# Refining a nanobody against an Enterococcus MazF toxin

The target is a MazF-family protein from Enterococcus, the toxin component of a toxin-antitoxin system.

Target sequence: MDKPKEFPKQGDIITINFNPSAGREIQKRRPALVVSTDNYNLVTGLVAVCPITSTKKEHFIPLNENHQIKGYVNALQVKTLDYKARHWKKIEKATLSELGQVAQTINMIFSFDTLLGE

Its binding site combines helical surface with neighboring loops, mixing greasy side chains with polar and charged ones. The binder is a nanobody of 126 residues.

Starting sequence: QVQLVESGGGLVQAGGSLRLSCAVSGRNLSSALLGWFRQAPGKEREFVATIEWKKDDTLYADSVKGRFTISRDTAKNMVFLQMNSLKIEDTALYYCAVLLEFSLLGMMKAGFYDYWGQGTQVTVSS

Predicted starting complex, target first:
């Protein structure tokens, strides 16, 4: 008997299986930040995520040291995944400060404010 | 239905401090964000700060970070904005607002907030 209502929520830090991957892309089960809306996640069975990595790079968003998951959010690499097929698990929620920085990076990638301002 | 009433605005010299209060009434605030926005003459409403109602987690606009502190008292149904090191460009009508459901892109955007107070004027003079 399936419980259809449990799904990743926007702002959740989850673990999820990134396999299968092409070439030398990231593989294995990895932490990620959910950036797609709750309605999108529920309705489509998909989730857009930013991977969390241990490698510090320019423009990556550092996670607060109080988190269970350690590392940096790579908001430059948004990936859409089928969470029903990928053994996802919620770990915790990101802070508003972390989410604000991620949102700014995503907005800069897509320039939505510029497009809507016309 | 949520109602918001701001108070504590006034005239203050640059470098001074001011504390704004927002009385919050209503229900279904368990997942809400409570925010402060401001509007200078001839400008759009701009984000200042937001706080989770149930959790003491905050977000600030870059222009006020380090100078302003948002806080809330859920027992008294109050949200506060402590404004220190005020600058002339902080002059604006300050609004308290509620976003009932979290939104990653909407938490810093006035158009996503569901309920608004009538505002309190802050004027910073040299």
């Amino acid at each position: 008997m399936d419980k259809p209502k449990e799904f990743p929520k926007q702002g959740d830090i989850i673990t999820i299986n990134f396999n299968p991957s092409a070439g030398r892309e990231i593989q294995k089960r990895r932490p990620a930040l959910v950036v797609s809306t709750d309605n999108y996640n529920l309705v489509t069975g998909l989730v857009a995520v930013c991977p969390i990595t241990s490698t510090k790079k320019e423009h990556f968003i550092p996670l607060n040291e109080n988190h269970q998951i350690k590392g940096y959010v790579n908001a430059l690499q948004v990936k859409t995944l089928d969470y029903k097929a990928r053994h996802w698990k919620k770990i915790e929620k990101a802070t508003l400060s972390e989410l604000g920085q991620v949102a700014q990076t995503i907005n800069m990638i897509f320039s939505f404010d510029t497009l809507l301002g016309e | 239905q949520v109602q918001l009433v701001e108070s504590g605005g006034g005239l203050v010299q640059a470098g001074g401090s001011l504390r704004l209060s927002c009385a919050v009434s209503g229900r279904n605030l368990s997942s809400a964000l409570l925010g402060w926005f401001r509007q200078a003459p001839g400008k759009e409403r701009e984000f200042v700060a937001t706080i989770e109602w149930k959790k003491d987690d905050t977000l600030y606009a870059d222009s006020v970070k380090g100078r302003f502190t948002i806080s809330r008292d859920t027992a008294k149904n109050m949200v506060f904005l402590q404004m220190n090191s005020l600058k002339i460009e902080d002059t604006a009508l300050y609004y308290c607002a509620v976003l009932l459901e979290f939104s990653l892109l909407g938490m810093m955007k006035a158009g996503f907030y569901d309920y608004w107070g009538q505002g309190t004027q802050v004027t910073v003079s040299s």

Numbering runs sequentially along each chain, with no antibody scheme. Every structure and binding effect described here is computed, and none is measured.

At the start, the nanobody's three binding loops, CDR1, CDR2 and CDR3, converge on the target's Leu96, while CDR3 also reaches the target's Gln10 and Asp113. Each trial makes replacements in the nanobody and compares the variant with the parent sequence, the best design up to that point.

## Trial 1: Positions 33 and 51

Problem: How does the variant with leucine 33 to phenylalanine and isoleucine 51 to leucine fare against the parent sequence?

Solution: It is predicted to fare worse, so the parent stays. In CDR1, Phe33 rests on the target's Leu96 as leucine did, while position 51 in CDR2 loses its faint touch there. The nanobody's Glu52 and Phe102 also lose contact with that leucine. The larger ring may crowd them out, although neither replacement is tested alone.

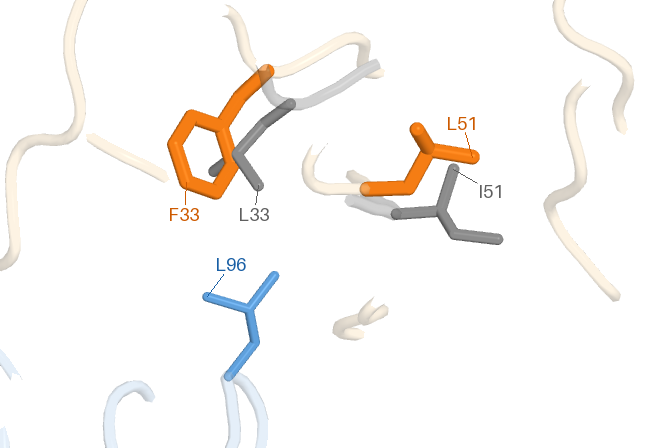
Leucine 33 to phenylalanine and isoleucine 51 to leucine beside the target's Leu96, with old side chains gray, new ones orange and target residues blue. Throughout, dashed lines are the polar contacts of just the one model drawn; the text follows the consensus of the predictions, so the two can differ.

## Trial 2: Position 34

Problem: Does leucine 34 to methionine leave binding intact?

Solution: Yes, predicted binding is essentially untouched, and the parent is kept. Neither side chain at this CDR1 position holds a contact with the target, which probably explains why exchanging similar hydrophobic residues matters so little.

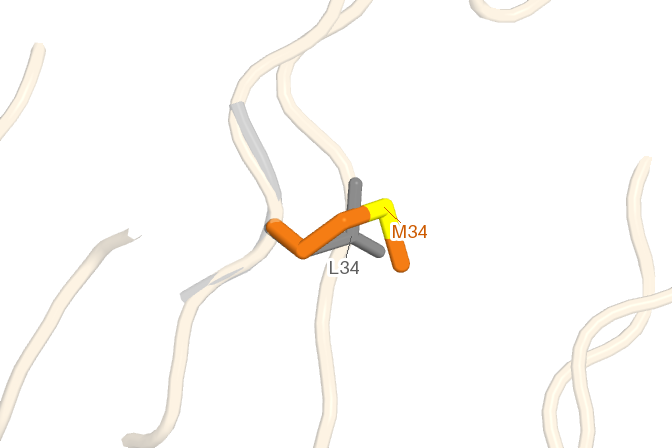
Leucine 34 to methionine, with no target residue near enough to draw.

## Trial 3: Positions 101 and 103

Problem: Is it correct to say that the variant with glutamate 101 to arginine and serine 103 to asparagine outperforms the parent sequence?

Solution: Correct; it is predicted to outperform it and becomes the new parent. In CDR3, Ser103 only grazed the target's Gln10, and the longer Asn103 brushes the target's Thr37 as well. Position 101 makes no lasting contact before or after. Reversing its charge may suit a site that includes the target's acidic Asp38, but these faint contacts do little to explain the gain.

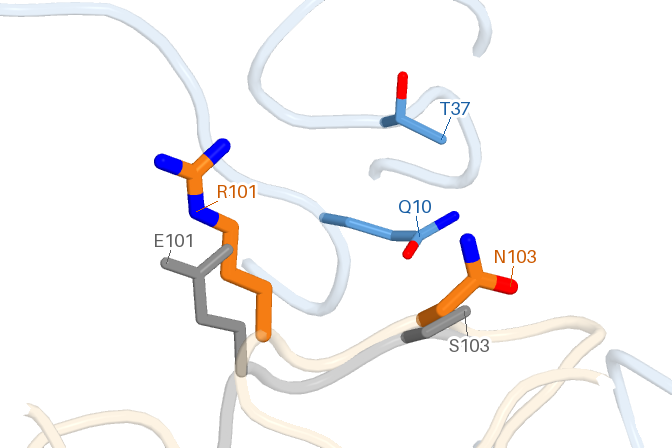
Glutamate 101 to arginine and serine 103 to asparagine, with the target's Gln10 and Thr37.

## Trial 4: Positions 31 and 55

Problem: Do serine 31 to glycine and lysine 55 to glutamate represent an improvement?

Solution: No, they are a predicted regression and are set aside. Position 31 in CDR1 stays clear of the target either way. In CDR2, Glu55 just reaches the target's Lys93, which lysine did not, while the nanobody's Leu59 loses the target's Gly100. The new charge looks suitable, so glycine may be loosening CDR1, but the two effects cannot be separated.

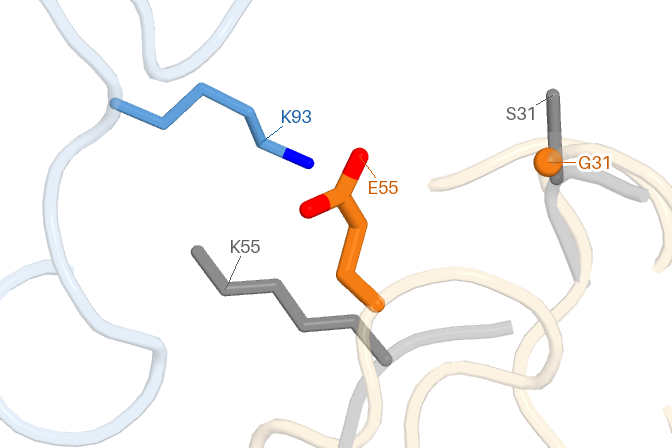
Serine 31 to glycine and lysine 55 to glutamate, with the target's Lys93.

## Trial 5: Positions 105 and 109

Problem: How does the variant with leucine 105 to arginine and lysine 109 to glutamate compare with the parent sequence?

Solution: It fares far worse in the prediction and is dropped. In CDR3, Leu105 lay against the target's Ala103, whereas arginine only skims the target's Asp113. Lys109 formed a salt bridge, a pairing of opposite charges, with that aspartate, and glutamate makes no stable contact. Lost hydrophobic packing and repulsion between acids could each contribute.

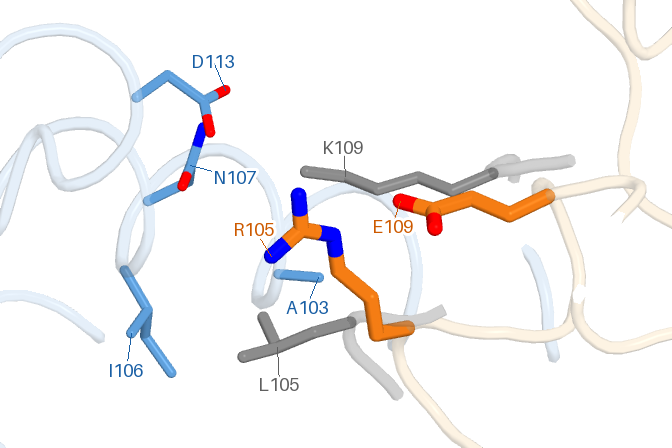
Leucine 105 to arginine and lysine 109 to glutamate, with the target's Ala103, Ile106, Asn107 and Asp113.

## Trial 6: Position 52

Problem: Does glutamate 52 to tyrosine leave binding intact?

Solution: Yes, and it improves predicted binding, so Tyr52 joins the parent sequence. Both side chains at this CDR2 position lie against the target's Leu96. An aromatic ring offers a leucine a broad nonpolar face, whereas glutamate brings a charge that prefers water. That is the likely reason, and this time the gain belongs to a single replacement.

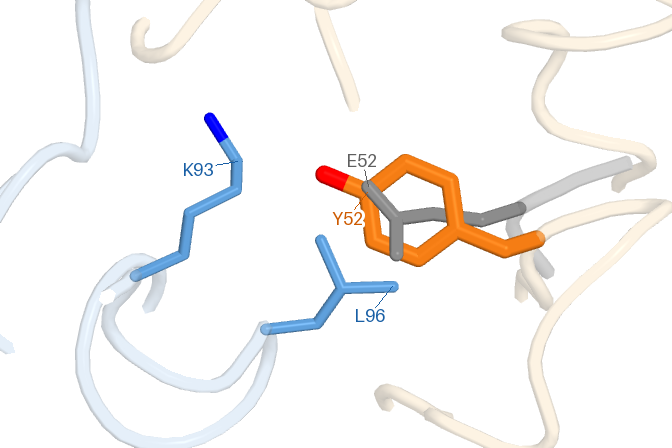
Glutamate 52 to tyrosine, with the target's Lys93 and Leu96.

## Trial 7: Positions 52, 106 and 109

Problem: Is it correct that tyrosine 52 to glutamate, glycine 106 to alanine and lysine 109 to glutamine together outperform the parent sequence?

Solution: Incorrect; the variant is predicted to underperform by a wide margin and is discarded. Glu52 still meets the target's Leu96 but undoes the previous gain. Neutral Gln109 gives up the salt bridge to the target's Asp113. Position 106 stays off the target, though alanine could restrict the shape of CDR3. Several costs may be adding up.

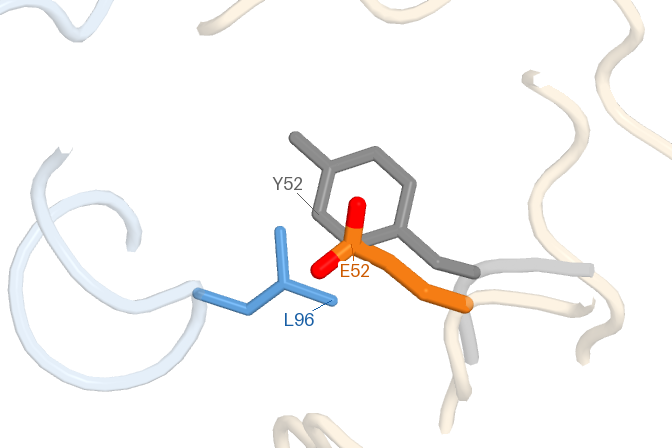
Tyrosine 52 to glutamate beside the target's Leu96.

## Trial 8: Positions 57 and 105

Problem: Are aspartate 57 to asparagine and leucine 105 to methionine an improvement?

Solution: No, they bring a large predicted regression, and the parent stands. Like aspartate, Asn57 in CDR2 sits against the target's Thr95 and Leu96 and hydrogen-bonds to the Leu96 backbone. Met105 keeps the target's Ala103 and adds its Asn107. The contacts do not explain the drop; aspartate's charge or leucine's branched shape may matter.

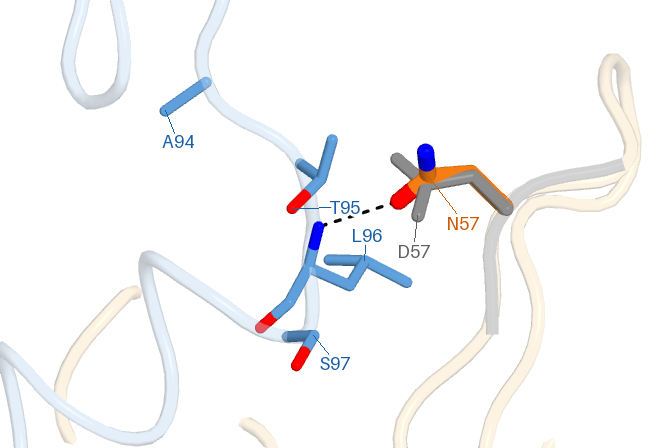
Aspartate 57 to asparagine, with the target's Ala94, Thr95, Leu96 and Ser97.

## Trial 9: Positions 55, 58 and 102

Problem: How does the variant with lysine 55 to glutamate, threonine 58 to phenylalanine and phenylalanine 102 to serine fare?

Solution: It is predicted to fare better, and all three replacements enter the parent sequence. Glu55 now forms a salt bridge with the target's Lys93. Phe58, like threonine, only brushes the target's Leu96 and Ser97. Ser102 gives up the ring's packing against the target's Gln10, Leu96 and Leu99, and merely grazes its Thr37.

The interface also rearranges. The nanobody's Arg101 gains a salt bridge to the target's Asp38 and a hydrogen bond to its Gln10 backbone. The nanobody's Leu59 moves from the target's Gly100 to Ser97, and its Leu104 leaves the target's Val35 and Ala103. Removing the ring may allow a pose with better polar pairing. No replacement can take sole credit, and Glu55 was also part of the poorer variant in trial 4.

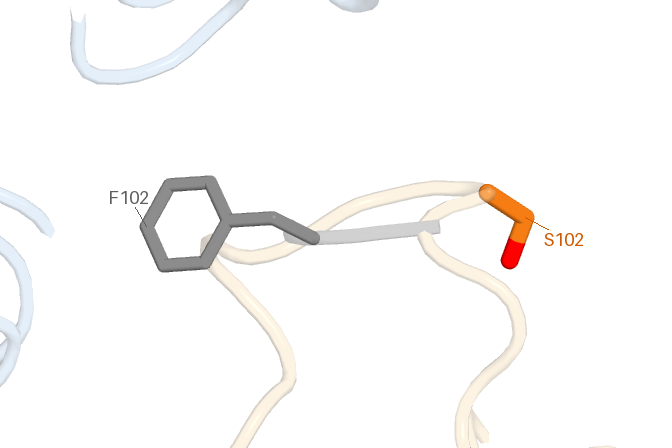
Phenylalanine 102 to serine, with the parent overlaid on the variant's pose and no target residue close enough to draw.

## Trial 10: Positions 33 and 103

Problem: Do leucine 33 to isoleucine and asparagine 103 to leucine leave binding intact?

Solution: No, they severely impair predicted binding and are not kept. In the parent, Leu33 touches the target's Leu96, while Asn103 now hydrogen-bonds to the target's Gln10 and rests on its Thr37. The variant cannot be placed reliably, so its contacts are unknown. A leucine side chain cannot supply that hydrogen bond, and isoleucine's different branching may also fit poorly.

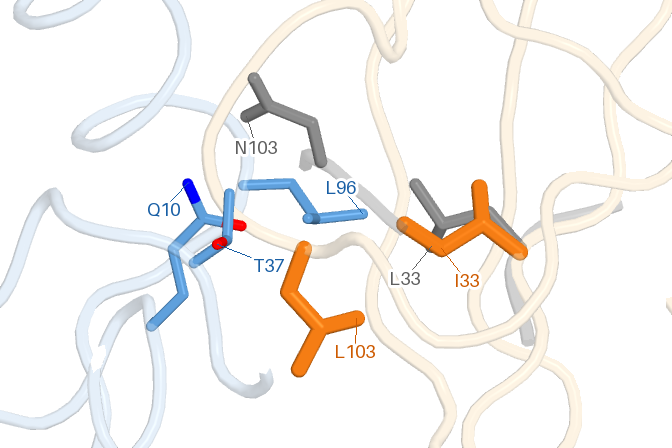
Leucine 33 to isoleucine and asparagine 103 to leucine, overlaid on the parent's pose with the target's Gln10, Thr37 and Leu96.

## Trial 11: Position 105

Problem: Is it correct that leucine 105 to proline outperforms the parent sequence?

Solution: Incorrect; it falls far short in the prediction, and leucine stays. Leu105 covers the target's Ala103, while the proline variant has no dependable binding pose. Proline has less reach and constrains the backbone, so it may disturb both the packing and the shape of CDR3.

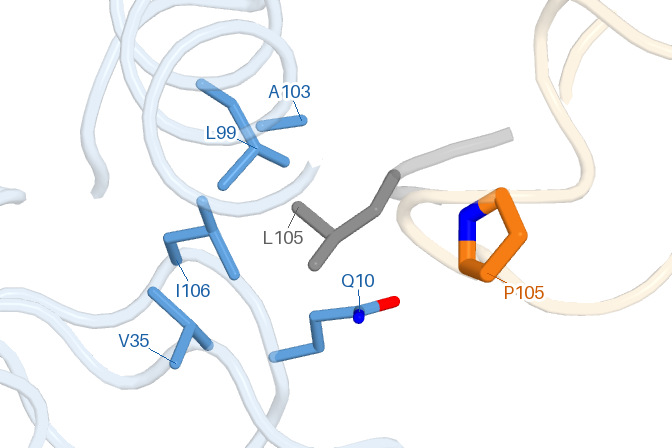
Leucine 105 to proline, with the target's Gln10, Val35, Leu99, Ala103 and Ile106.

## Trial 12: Position 109

Problem: Does lysine 109 to arginine represent an improvement?

Solution: No; predicted binding is neither better nor worse, and lysine is retained. Arginine preserves the salt bridge to the target's Asp113. Together with the glutamate and glutamine variants, this suggests that positive charge matters more here than the side chain's exact shape.

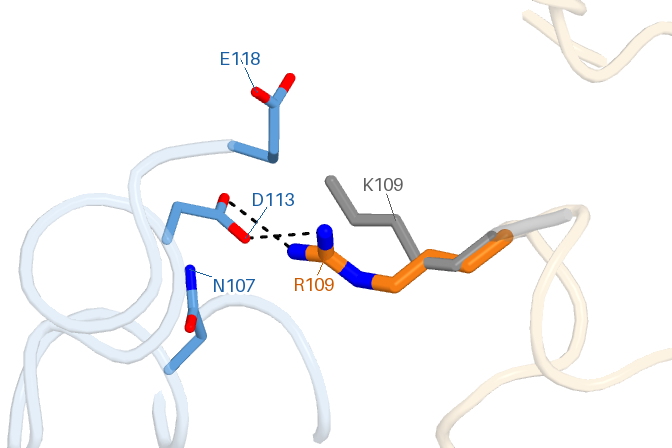
Lysine 109 to arginine, with the target's Asn107, Asp113 and Glu118.

## Trial 13: Positions 103 and 105

Problem: How do asparagine 103 to glutamate and leucine 105 to threonine fare against the parent sequence?

Solution: They are predicted to fare far worse and are left behind. Glu103 keeps the target's Thr37 but loses the hydrogen bond to its Gln10. The shorter Thr105 leaves the target's Ala103 and only grazes that glutamine. The nanobody's Arg101 also loses the target's Gln10 and Asp38, and its Met108 loses the target's Gly100, suggesting that much of CDR3 is unsettled.

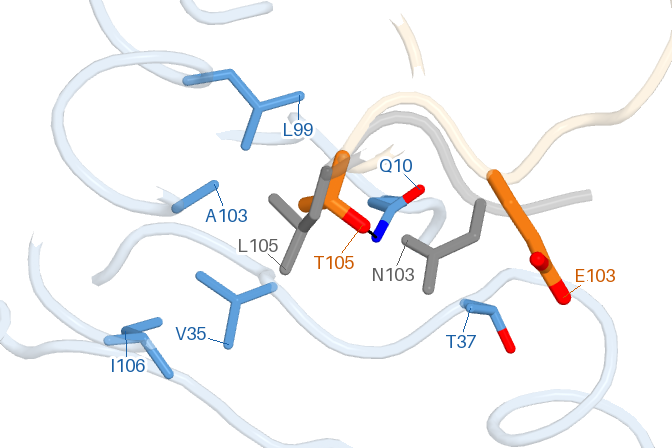
Asparagine 103 to glutamate and leucine 105 to threonine, with target residues including Gln10, Thr37 and Ala103.

## Trial 14: Positions 59, 103 and 107

Problem: Do leucine 59 to tyrosine, asparagine 103 to leucine and methionine 107 to glycine leave binding intact?

Solution: No, predicted binding suffers greatly, and the parent is unchanged. In the parent, Leu59 meets the target's Ser97, Asn103 bonds to its Gln10, and Met107 covers its Leu96 and Leu99. The variant's placement is too uncertain to read contacts from. Added bulk at 59, a lost polar group at 103 and a missing side chain at 107 are all plausible causes.

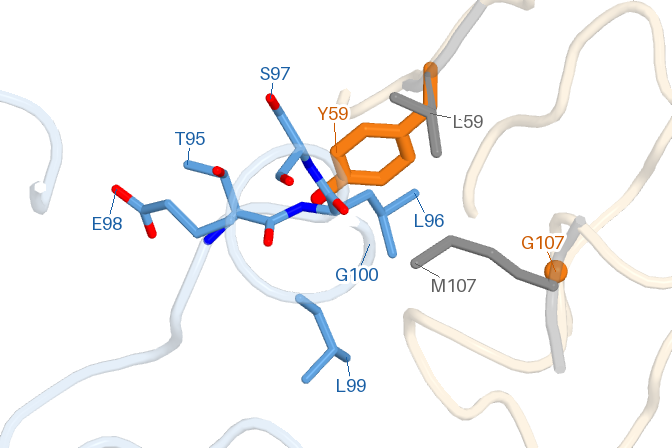
Leucine 59 to tyrosine and methionine 107 to glycine, overlaid on the parent's pose with target residues including Leu96, Ser97 and Leu99.

## Trial 15: Positions 52, 101 and 102

Problem: Is it correct that tyrosine 52 to lysine, arginine 101 to glutamate and serine 102 to phenylalanine together outperform the parent sequence?

Solution: Incorrect; the variant is predicted to underperform, so the parent remains. Lys52 still touches the target's Leu96, but Glu101 loses arginine's links to the target's Gln10 and Asp38. Phe102 returns to the target's Gln10, Leu96 and Leu99, and the nanobody's Leu104 regains the target's Val35 and Ala103. Meanwhile, the nanobody's Glu55, Leu59 and Asn103 lose their respective links to the target's Lys93, Ser97 and Gln10. The restored packing apparently cannot offset the loss of polar bonds and the tyrosine ring.

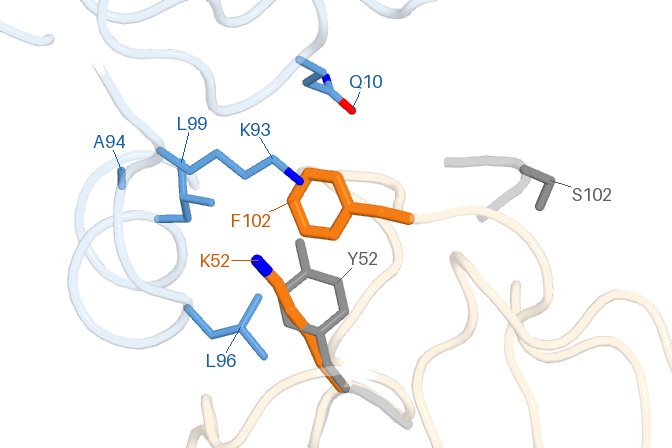
Tyrosine 52 to lysine and serine 102 to phenylalanine, with the parent overlaid on the variant's pose and the target's Gln10, Lys93, Leu96 and Leu99 among the residues drawn.

## What this target wants from a binder

The best design comes from trial 9 and carries Tyr52, Glu55, Phe58, Arg101, Ser102 and Asn103. It is predicted to bind far better than the starting nanobody, with a confidently modelled interface.

Final sequence: QVQLVESGGGLVQAGGSLRLSCAVSGRNLSSALLGWFRQAPGKEREFVATIYWKEDDFLYADSVKGRFTISRDTAKNMVFLQMNSLKIEDTALYYCAVLLRSNLLGMMKAGFYDYWGQGTQVTVSS

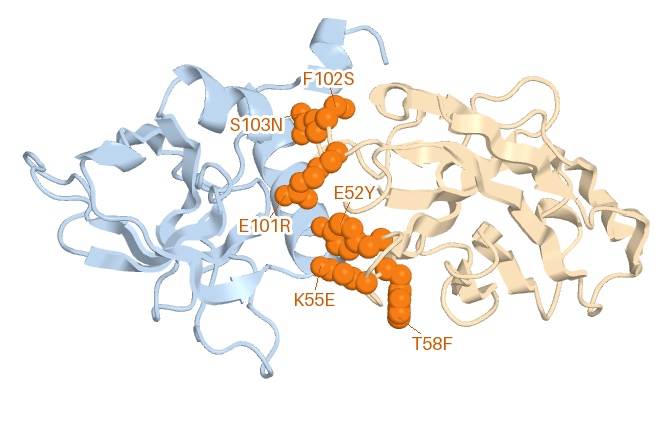
The final complex, with the target pale blue, the nanobody pale orange and side chains that differ from the start as orange spheres.

The predictions favor nonpolar cover for the target's helical surface. The nanobody's Leu33, Tyr52 and Met107 surround the target's Leu96, with the tyrosine supported by a trial of its own. Alongside, the nanobody's Leu59 meets the target's Ser97, its Leu105 meets Ala103, and its Met108 meets Gly100 and Gln104.

Around that patch, they favor matched charges: binder Glu55 for the target's Lys93, Arg101 for its Asp38, and lysine or arginine at 109 for its Asp113. Hydrogen bonds complete the fit, with the nanobody's Asp57 holding the target's Leu96 backbone and its Arg101, Asn103 and Leu104 engaging the target's Gln10. A small residue at binder position 102 may leave room for this arrangement.

In the binder, the predictions argue against a charged residue at 52, losing the positive charge at 101 or 109, and replacing Leu33, Asn103 or Leu105. Most of those warnings come from combined replacements, and only proline at 105 is shown to lower predicted binding on its own.